# Tuning a minibinder against a ferritin/DPS domain

Target, a bacterial ferritin/DPS domain-containing protein: MPSPKEARDALARIETAITSLCEEVGAIRKRLDSLDGGNAPMSTPEIIEFLDGYRVAEATAAAGFGAWIATSDTECLRGGLRMVQLREAAHAKLFEERIKELGGSPKAEASEELETFLIGTLGDPDKSDAEKLQTFVAQAGDPKVIEQLEGFAARMDADQETQFLLRAAIQDERTSVEFLHQACELLCGGSTS

Starting binder, 63 residues: SKYRLIFLLFIYAFFFGNSDDPEIREEFADIMRKIAKEDSDDDIVYKLRFEDDGSPYIVPVER

Here is the predicted structure of the unmutated complex.
């Protein structure tokens, strides 16, 4: 067995490697956006592929929120989580219907591994709601996701029905994020000083 | 398509972007790599990366 010092040193090297990987990812994503024509209008086939990925992600998120609701003992949090879950599930269904209206068909399949991961982490009975909110509702990450979704909506001028469906879904995401942030202030806020 | 991977990145950023737990990052990275292999029939293979603040992103790599 390694000594405590040897174990701490190994963990520090792992953390350094992870940080370096994160730096590479950030730089390359910015180049990806440039190469992919980050503001280029989306064609109907690209819109279909976008909605197909989004519907699966939202259905997967709904499963995760369901697991959280099932393991939460905080009544006011569960009430709000039910609404968040329903928004995700409704968006998944609406996007599937829109794909069909656009002449496509839903092709993407949910990842069983991702669903299991989200169910296991959001539904972990050994973590409090405060721990889940602090760990799983990233203040810095949420604005970036919504900004990127708005960027996709801005590329859909040729299909304004989908554009405004997406904008409505984005507003629902803002509302869900605001709820989760407020819930953390309520349930996590006693940790200051 | 790249959008499946992009939206998996959005799930991570939404639920885990404030986490600095390396076990969560590695498990999510493994899921993303598996899904990227499933999409390997595309002209472009995507690799997973993370920013300093924990935000994930993907890199296109031509096969």
């Amino acid at each position: 067995m390694p000594s405590p010092k040897e174990a701490r040193d190994a963990l520090a090297r792992i953390e350094t490697a992870i940080t370096s990987l994160c730096e590479e990812v950030g730089a390359i994503r910015k180049r990806l956006d440039s190469l992919d024509g980050g503001n280029a209008p989306m064609s109907t086939p690209e819109i279909i592929e976008f909605l197909d990925g989004y519907r699966v992600a939202e259905a997967t998120a709904a499963a995760g929120f369901g697991a959280w609701i099932a393991t939460s003992d905080t009544e006011c949090l569960r009430g709000g989580l039910r609404m968040v879950q329903l928004r995700e599930a409704a968006h998944a269904k609406l996007f599937e219907e829109r794909i069909k209206e656009l002449g496509g068909s839903p092709k993407a399949e949910a990842s069983e591994e991702l669903e299991t991961f989200l169910i296991g982490t959001l539904g972990d009975p050994d973590k409090s709601d405060a721990e889940k909110l602090q760990t799983f509702v990233a203040q810095a990450g949420d604005p970036k996701v919504i900004e990127q979704l708005e960027g996709f909506a801005a590329r859909m001028d040729a299909d304004q029905e989908t554009q405004f469906l997406l904008r409505a879904a984005i507003q629902d995401e803002r509302t869900s994020v605001e709820f989760l942030h407020q819930a953390c202030e309520l349930l996590c806020g006693g940790s200051t000083s | 398509s790249k959008y499946r991977l992009i939206f998996l990145l959005f799930i991570y950023a939404f639920f885990f972007g404030n986490s600095d737990d390396p076990e969560i990052r590695e498990e999510f990275a493994d899921i993303m790599r598996k899904i990227a292999k499933e999409d390997s029939d595309d002209d472009i293979v995507y690799k997973l990366r993370f920013e300093d603040d924990g935000s994930p992103y993907i890199v296109p790599v031509e096969r």

The binder's first helix lies along a largely hydrophobic, helical surface of the target that includes F50, A57, F65, L118 and L149. Its second helix covers target L114 and F117, and salt bridges form at the edges. All structures and binding outcomes here are computed, not measured.

Each candidate adds swaps to the best design so far and is compared with it. Swaps always name binder residues.

## 1. F15Y, R49S

Binder F15 nestles among target A61, F65, L118 and L122, while R49 has no lasting contact. The calculation disfavors the pair and gives no reliable pose. Tyrosine's hydroxyl may be costly to bury in this nonpolar pocket.

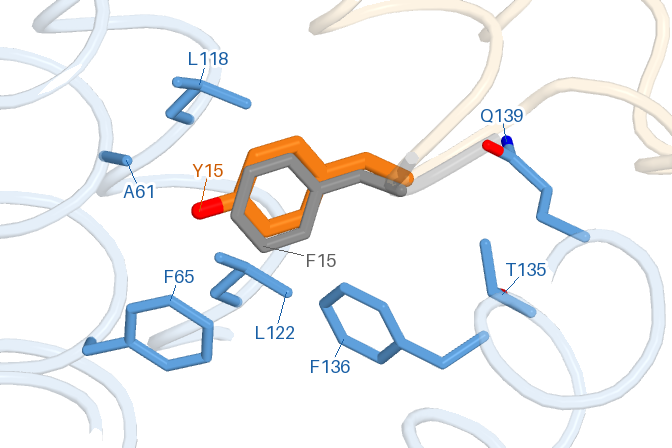
F15Y near target A61, F65, L118 and L122, with the old side chain gray, the new one orange and target residues blue. These views use one predicted model apiece and draw its polar contacts as dashes; a bond that most other predictions lack is treated as absent in the text.

## 2. S1W, F15Y, F28Q

Binder S1 touches target E49, F15 fills its pocket, and F28 rests on target L114. Predicted binding is greatly reduced, and the pose is uncertain. Making two hydrophobic contacts more polar is a plausible cause.

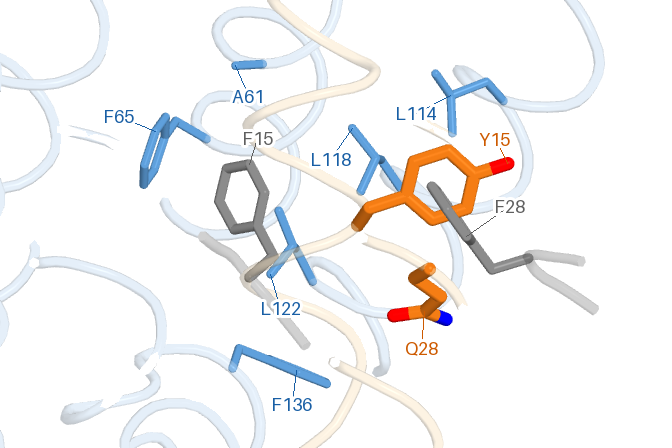
F15Y and F28Q, overlaid on the earlier pose, near target F65, L114 and L118.

## 3. I11L, N18G

Binder I11 contacts target A57 and L118, and N18 meets target A138. This candidate outperforms in silico, so both swaps carry forward. The pose shifts: L11 sits on target A57 and T60, and G18 grazes target T135 and Q139. A reshaped side chain and a more flexible loop may let the helix settle better.

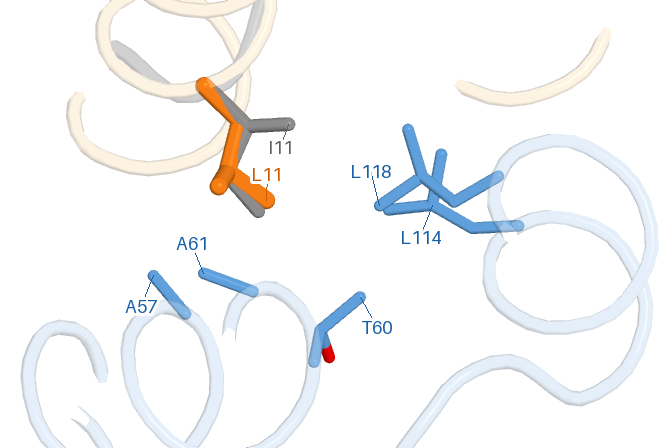
I11L near target A57, T60 and L118.

## 4. R4E, F7N, F16Y

Binder R4 hydrogen-bonds to the backbone of target E109. F7 lies against target F50, G53, Y54, A57 and L149, and F16 against target F117, L118 and F136. A large predicted loss follows, with no dependable pose. Small, polar asparagine seems especially ill-suited to F7's hydrophobic pocket.

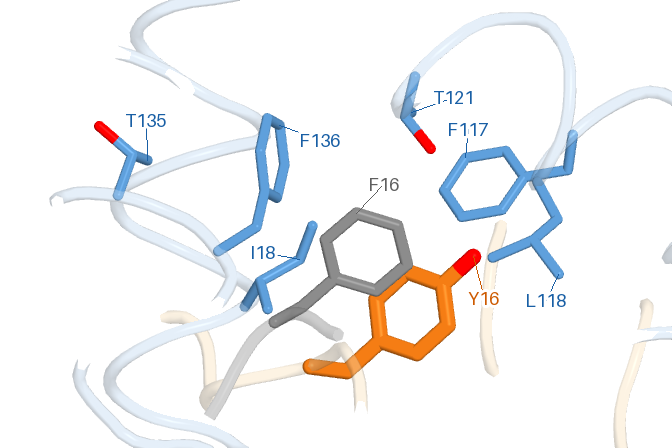
F16Y near target F117, L118 and F136.

## 5. Y3I, F15L

Binder Y3 covers target E49, F50 and F152, and F15 now also reaches target V137. The calculation strongly disfavors these swaps and cannot place the binder reliably. Both replacements are hydrophobic, so ring size and shape probably matter at one or both positions.

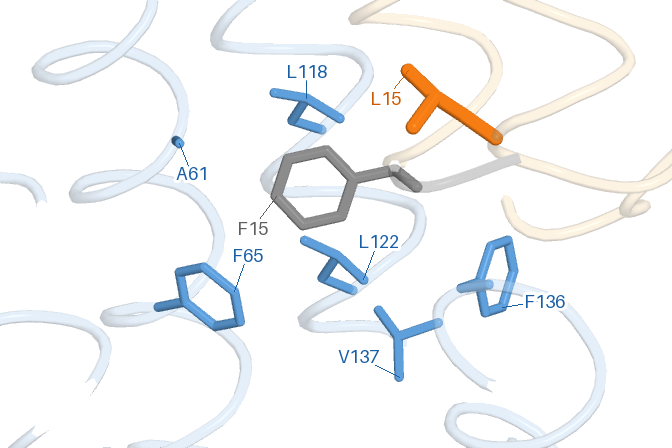
F15L, overlaid on the earlier pose, near target A61, F65, L118 and L122.

## 6. F14K, R25K

Binder F14 touches target F65, A140 and E173, while R25 has no stable contact. Predicted binding is improved, and both swaps are kept. In a shifted pose, K14 forms salt bridges with target E88 and E173 and leans on target F136. Binder D53 also pairs with target K144. Lysine likely suits this acidic spot better than a nonpolar ring, though it is not tested alone.

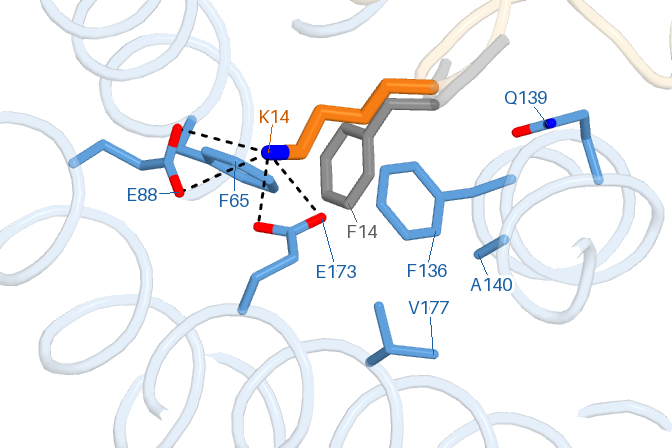
F14K near target E88, F136 and E173.

## 7. S1I, F10W

Binder S1 meets target E49, and F10 sits against target V145, Q148 and L149. This candidate underperforms in silico. I1 makes no lasting contact, and W10 touches target A57 and V145 but misses Q148 and L149. The larger ring may not fit the same way.

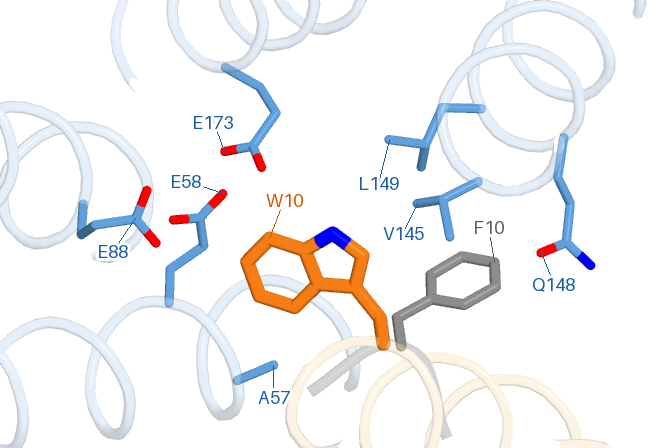
F10W near target A57, V145, Q148 and L149.

## 8. F16M, G17K, E27Q

Binder F16 contacts target F117, L118 and T121, G17 brushes target Q139, and E27 rests on target F117. The calculation favors this trio, which joins the best design so far.

K17 lies along target Q139 and forms a salt bridge with target D142. M16 and Q27 both touch target F117, and binder F28 gains target F117 and L118, although binder D53 loses its salt bridge. The new charge pair and the repacking could each contribute.

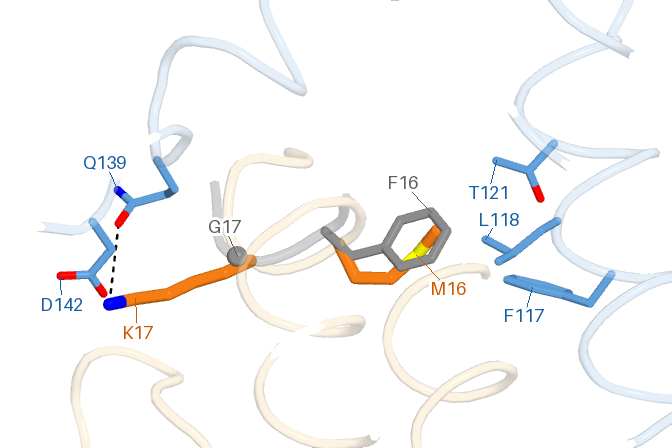
F16M and G17K near target F117, Q139 and D142.

## 9. K14R, I35P

Binder K14 touches target F136 and pairs with target E173, while I35 contacts target S111. The result is a large predicted loss. R14 keeps those contacts and adds a salt bridge to target E88, but P35 loses its contact, and binder R4 and F28 each lose one too. Proline, which cannot donate a backbone hydrogen bond, may distort the second helix.

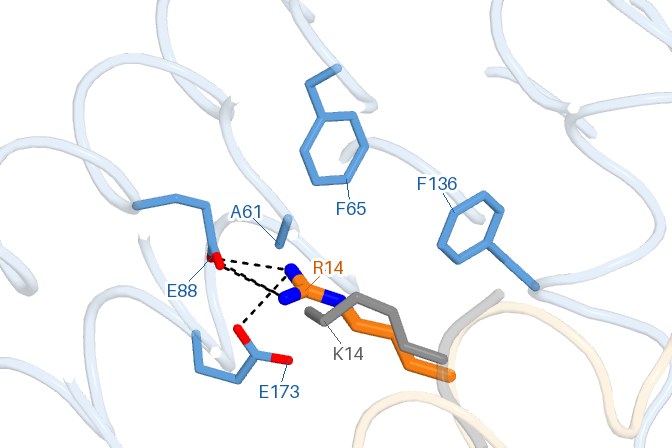
K14R near target E88, F136 and E173.

## 10. R4E, F15H

Binder R4 bonds to the backbone of target E109, and F15 contacts target A61, F65, L118, L122 and F136. Predicted binding falls sharply. E4 touches target A108 instead, and H15 retains only target F65 and L118. A smaller, more polar ring probably fills the pocket poorly.

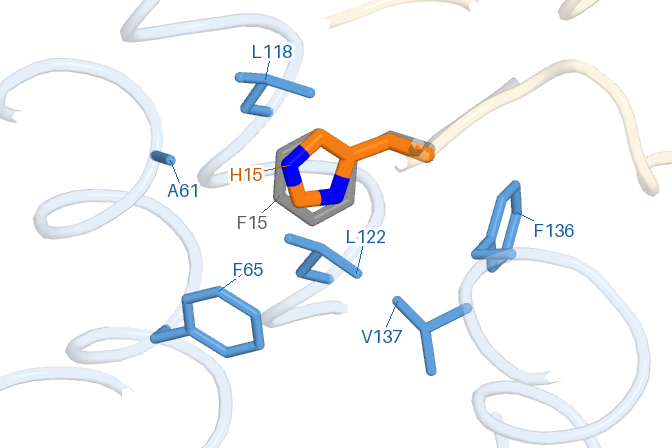
F15H near target A61, F65, L118 and L122.

## 11. M16F, S55E

Binder M16 touches target F117, and S55 has no persistent contact. Predicted binding is essentially unchanged, so neither swap is adopted. F16 regains target L118 and T121 while binder F28 loses L118, and E55 stays unengaged. Positions 16 and 28 may simply trade coverage of one patch.

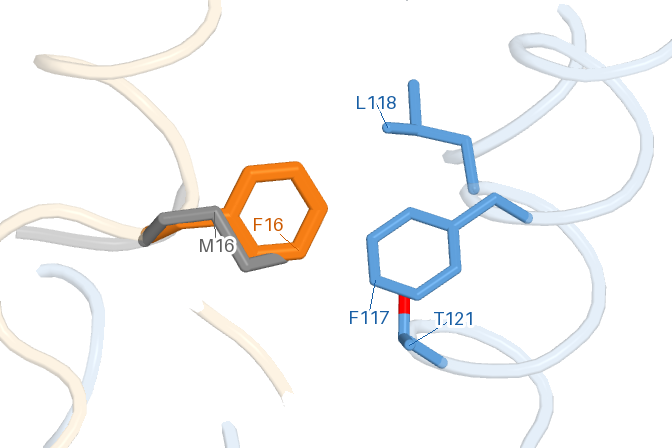
M16F near target F117, L118 and T121.

## 12. A13G, F15A

Binder A13 grazes target V145, and F15 occupies the pocket by target F65. This candidate badly underperforms in silico and has no trustworthy pose. Alanine would leave the pocket mostly empty, and glycine may loosen the helix.

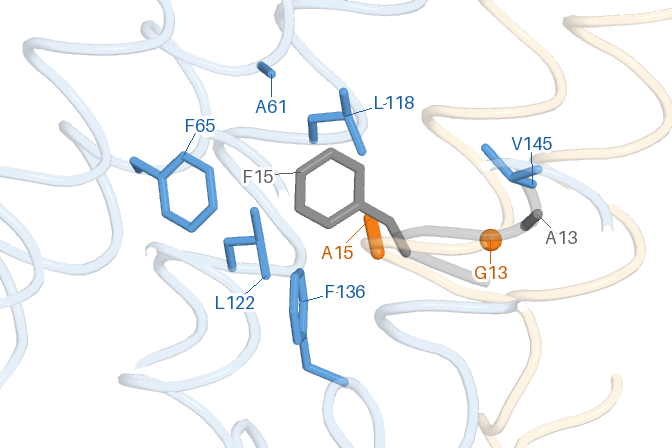
F15A and A13G near target F65, L118 and V145.

## 13. S1R, F7V

Binder S1 only brushes target E49, while F7 fills the pocket between target F50, Y54 and L149. The calculation strongly disfavors the pair, leaving the pose unresolved. Valine is likely too short to replace the ring.

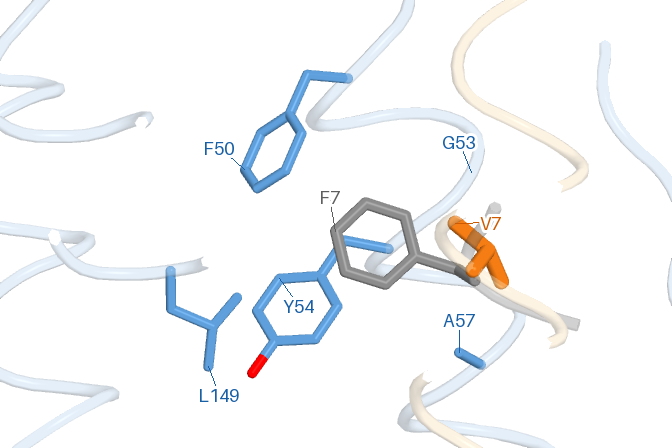
F7V near target F50, Y54, A57 and L149.

## 14. Y3D, K14H

Binder Y3 lies on target E49, F50 and F152, and K14 pairs with target E173. Predicted binding drops steeply, with no reliable pose. Aspartate would replace a ring with negative charge beside target E46 and E49, and mostly neutral histidine would probably weaken the salt bridge.

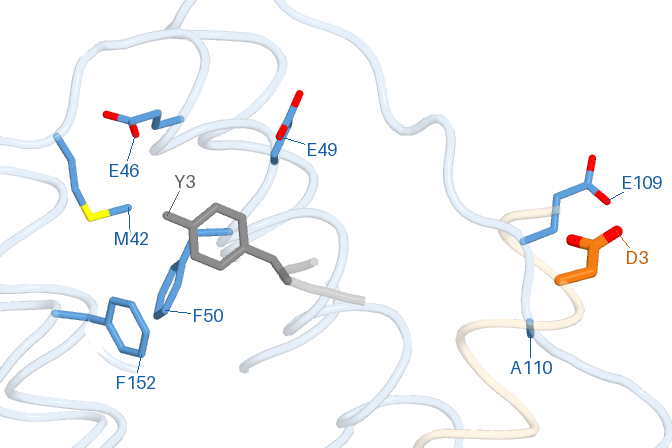
Y3D, overlaid on the earlier pose, near target E46, E49, F50 and F152.

## 15. P60E

Binder P60, in the second strand, has only a glancing contact with target S34. This lone swap brings a predicted gain and is kept. E60 just grazes target I28, while binder R4 and I35 lose their contacts with target E109 and S111. The contacts do not explain the improvement.

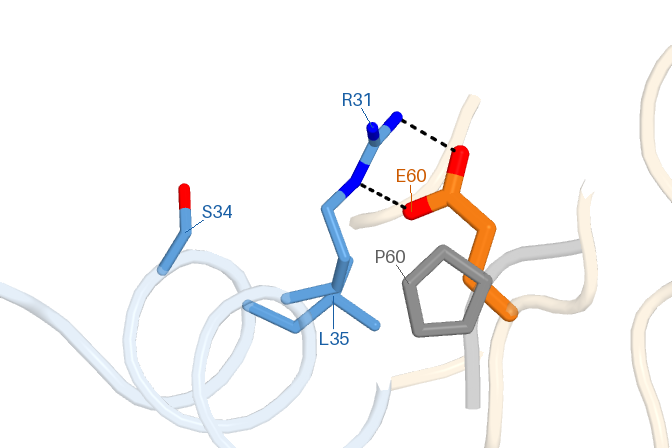
P60E near target R31, S34 and L35.

## 16. F7V, F28W, S55M

Binder F7 fills its pocket, F28 covers target L114, F117 and L118, and S55 brushes target K144. A large predicted loss results. V7 keeps target F50, G53 and Y54 but loses A57 and L149. W28 loses target L118, while M55 gains target V145. An underfilled pocket at position 7 would fit all the candidates that replace F7.

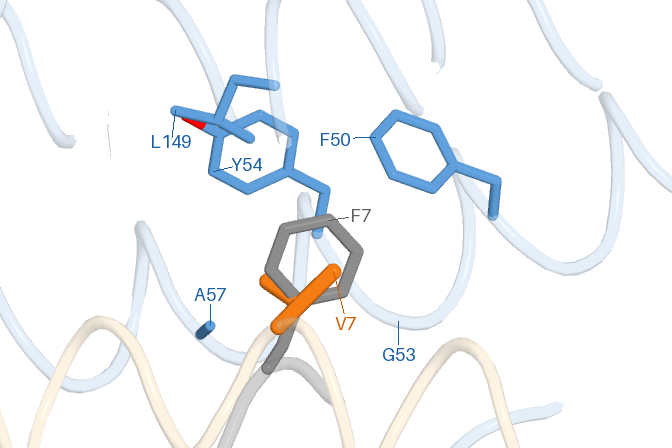
F7V near target F50, G53, Y54, A57 and L149.

## The resulting design

Candidate 15 is the best overall, carrying I11L, F14K, F16M, G17K, N18G, R25K, E27Q and P60E. It far outperforms the starting binder in silico, and its interface is modelled with confidence.

Final sequence: SKYRLIFLLFLYAKFMKGSDDPEIKEQFADIMRKIAKEDSDDDIVYKLRFEDDGSPYIVEVER

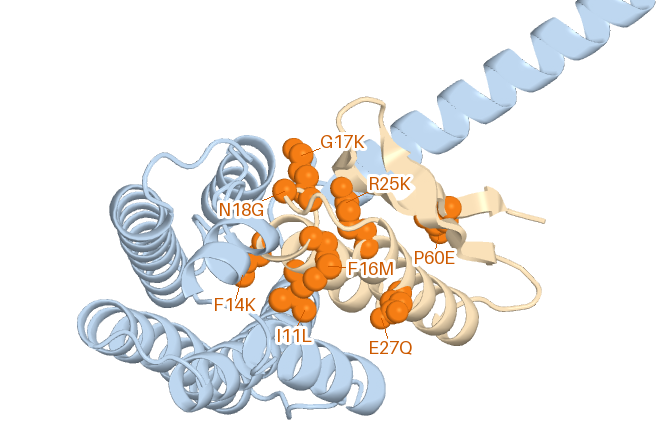
The final complex, with the target pale blue, the binder pale orange and side chains that differ from the start as orange spheres.

## What this target wants

Since most swaps come in groups, individual preferences are inferences. The predictions favor a row of aromatic residues on the binder's first helix: Y3 on target F50 and F152, F7 between target F50, Y54 and L149, F10 on target V145 and L149, and F15 among target A61, F65, L118 and L122. Binder L11 fits over target A57 and T60. Binder F28 and I31 cover target L114 and F117, and position 16 appears to accept methionine or phenylalanine.

Around this core, the predictions favor complementary charges: binder K14 with target E173, K17 with D142, K34 with E113, and D53 with K144. They also prefer glutamate to proline at binder position 60, for unclear reasons.

The changes to avoid, by these calculations, are smaller or more polar side chains at binder positions 3, 7 and 15. With less evidence, the same goes for tryptophan at 10, glutamine or tryptophan at 28, and proline in the second helix.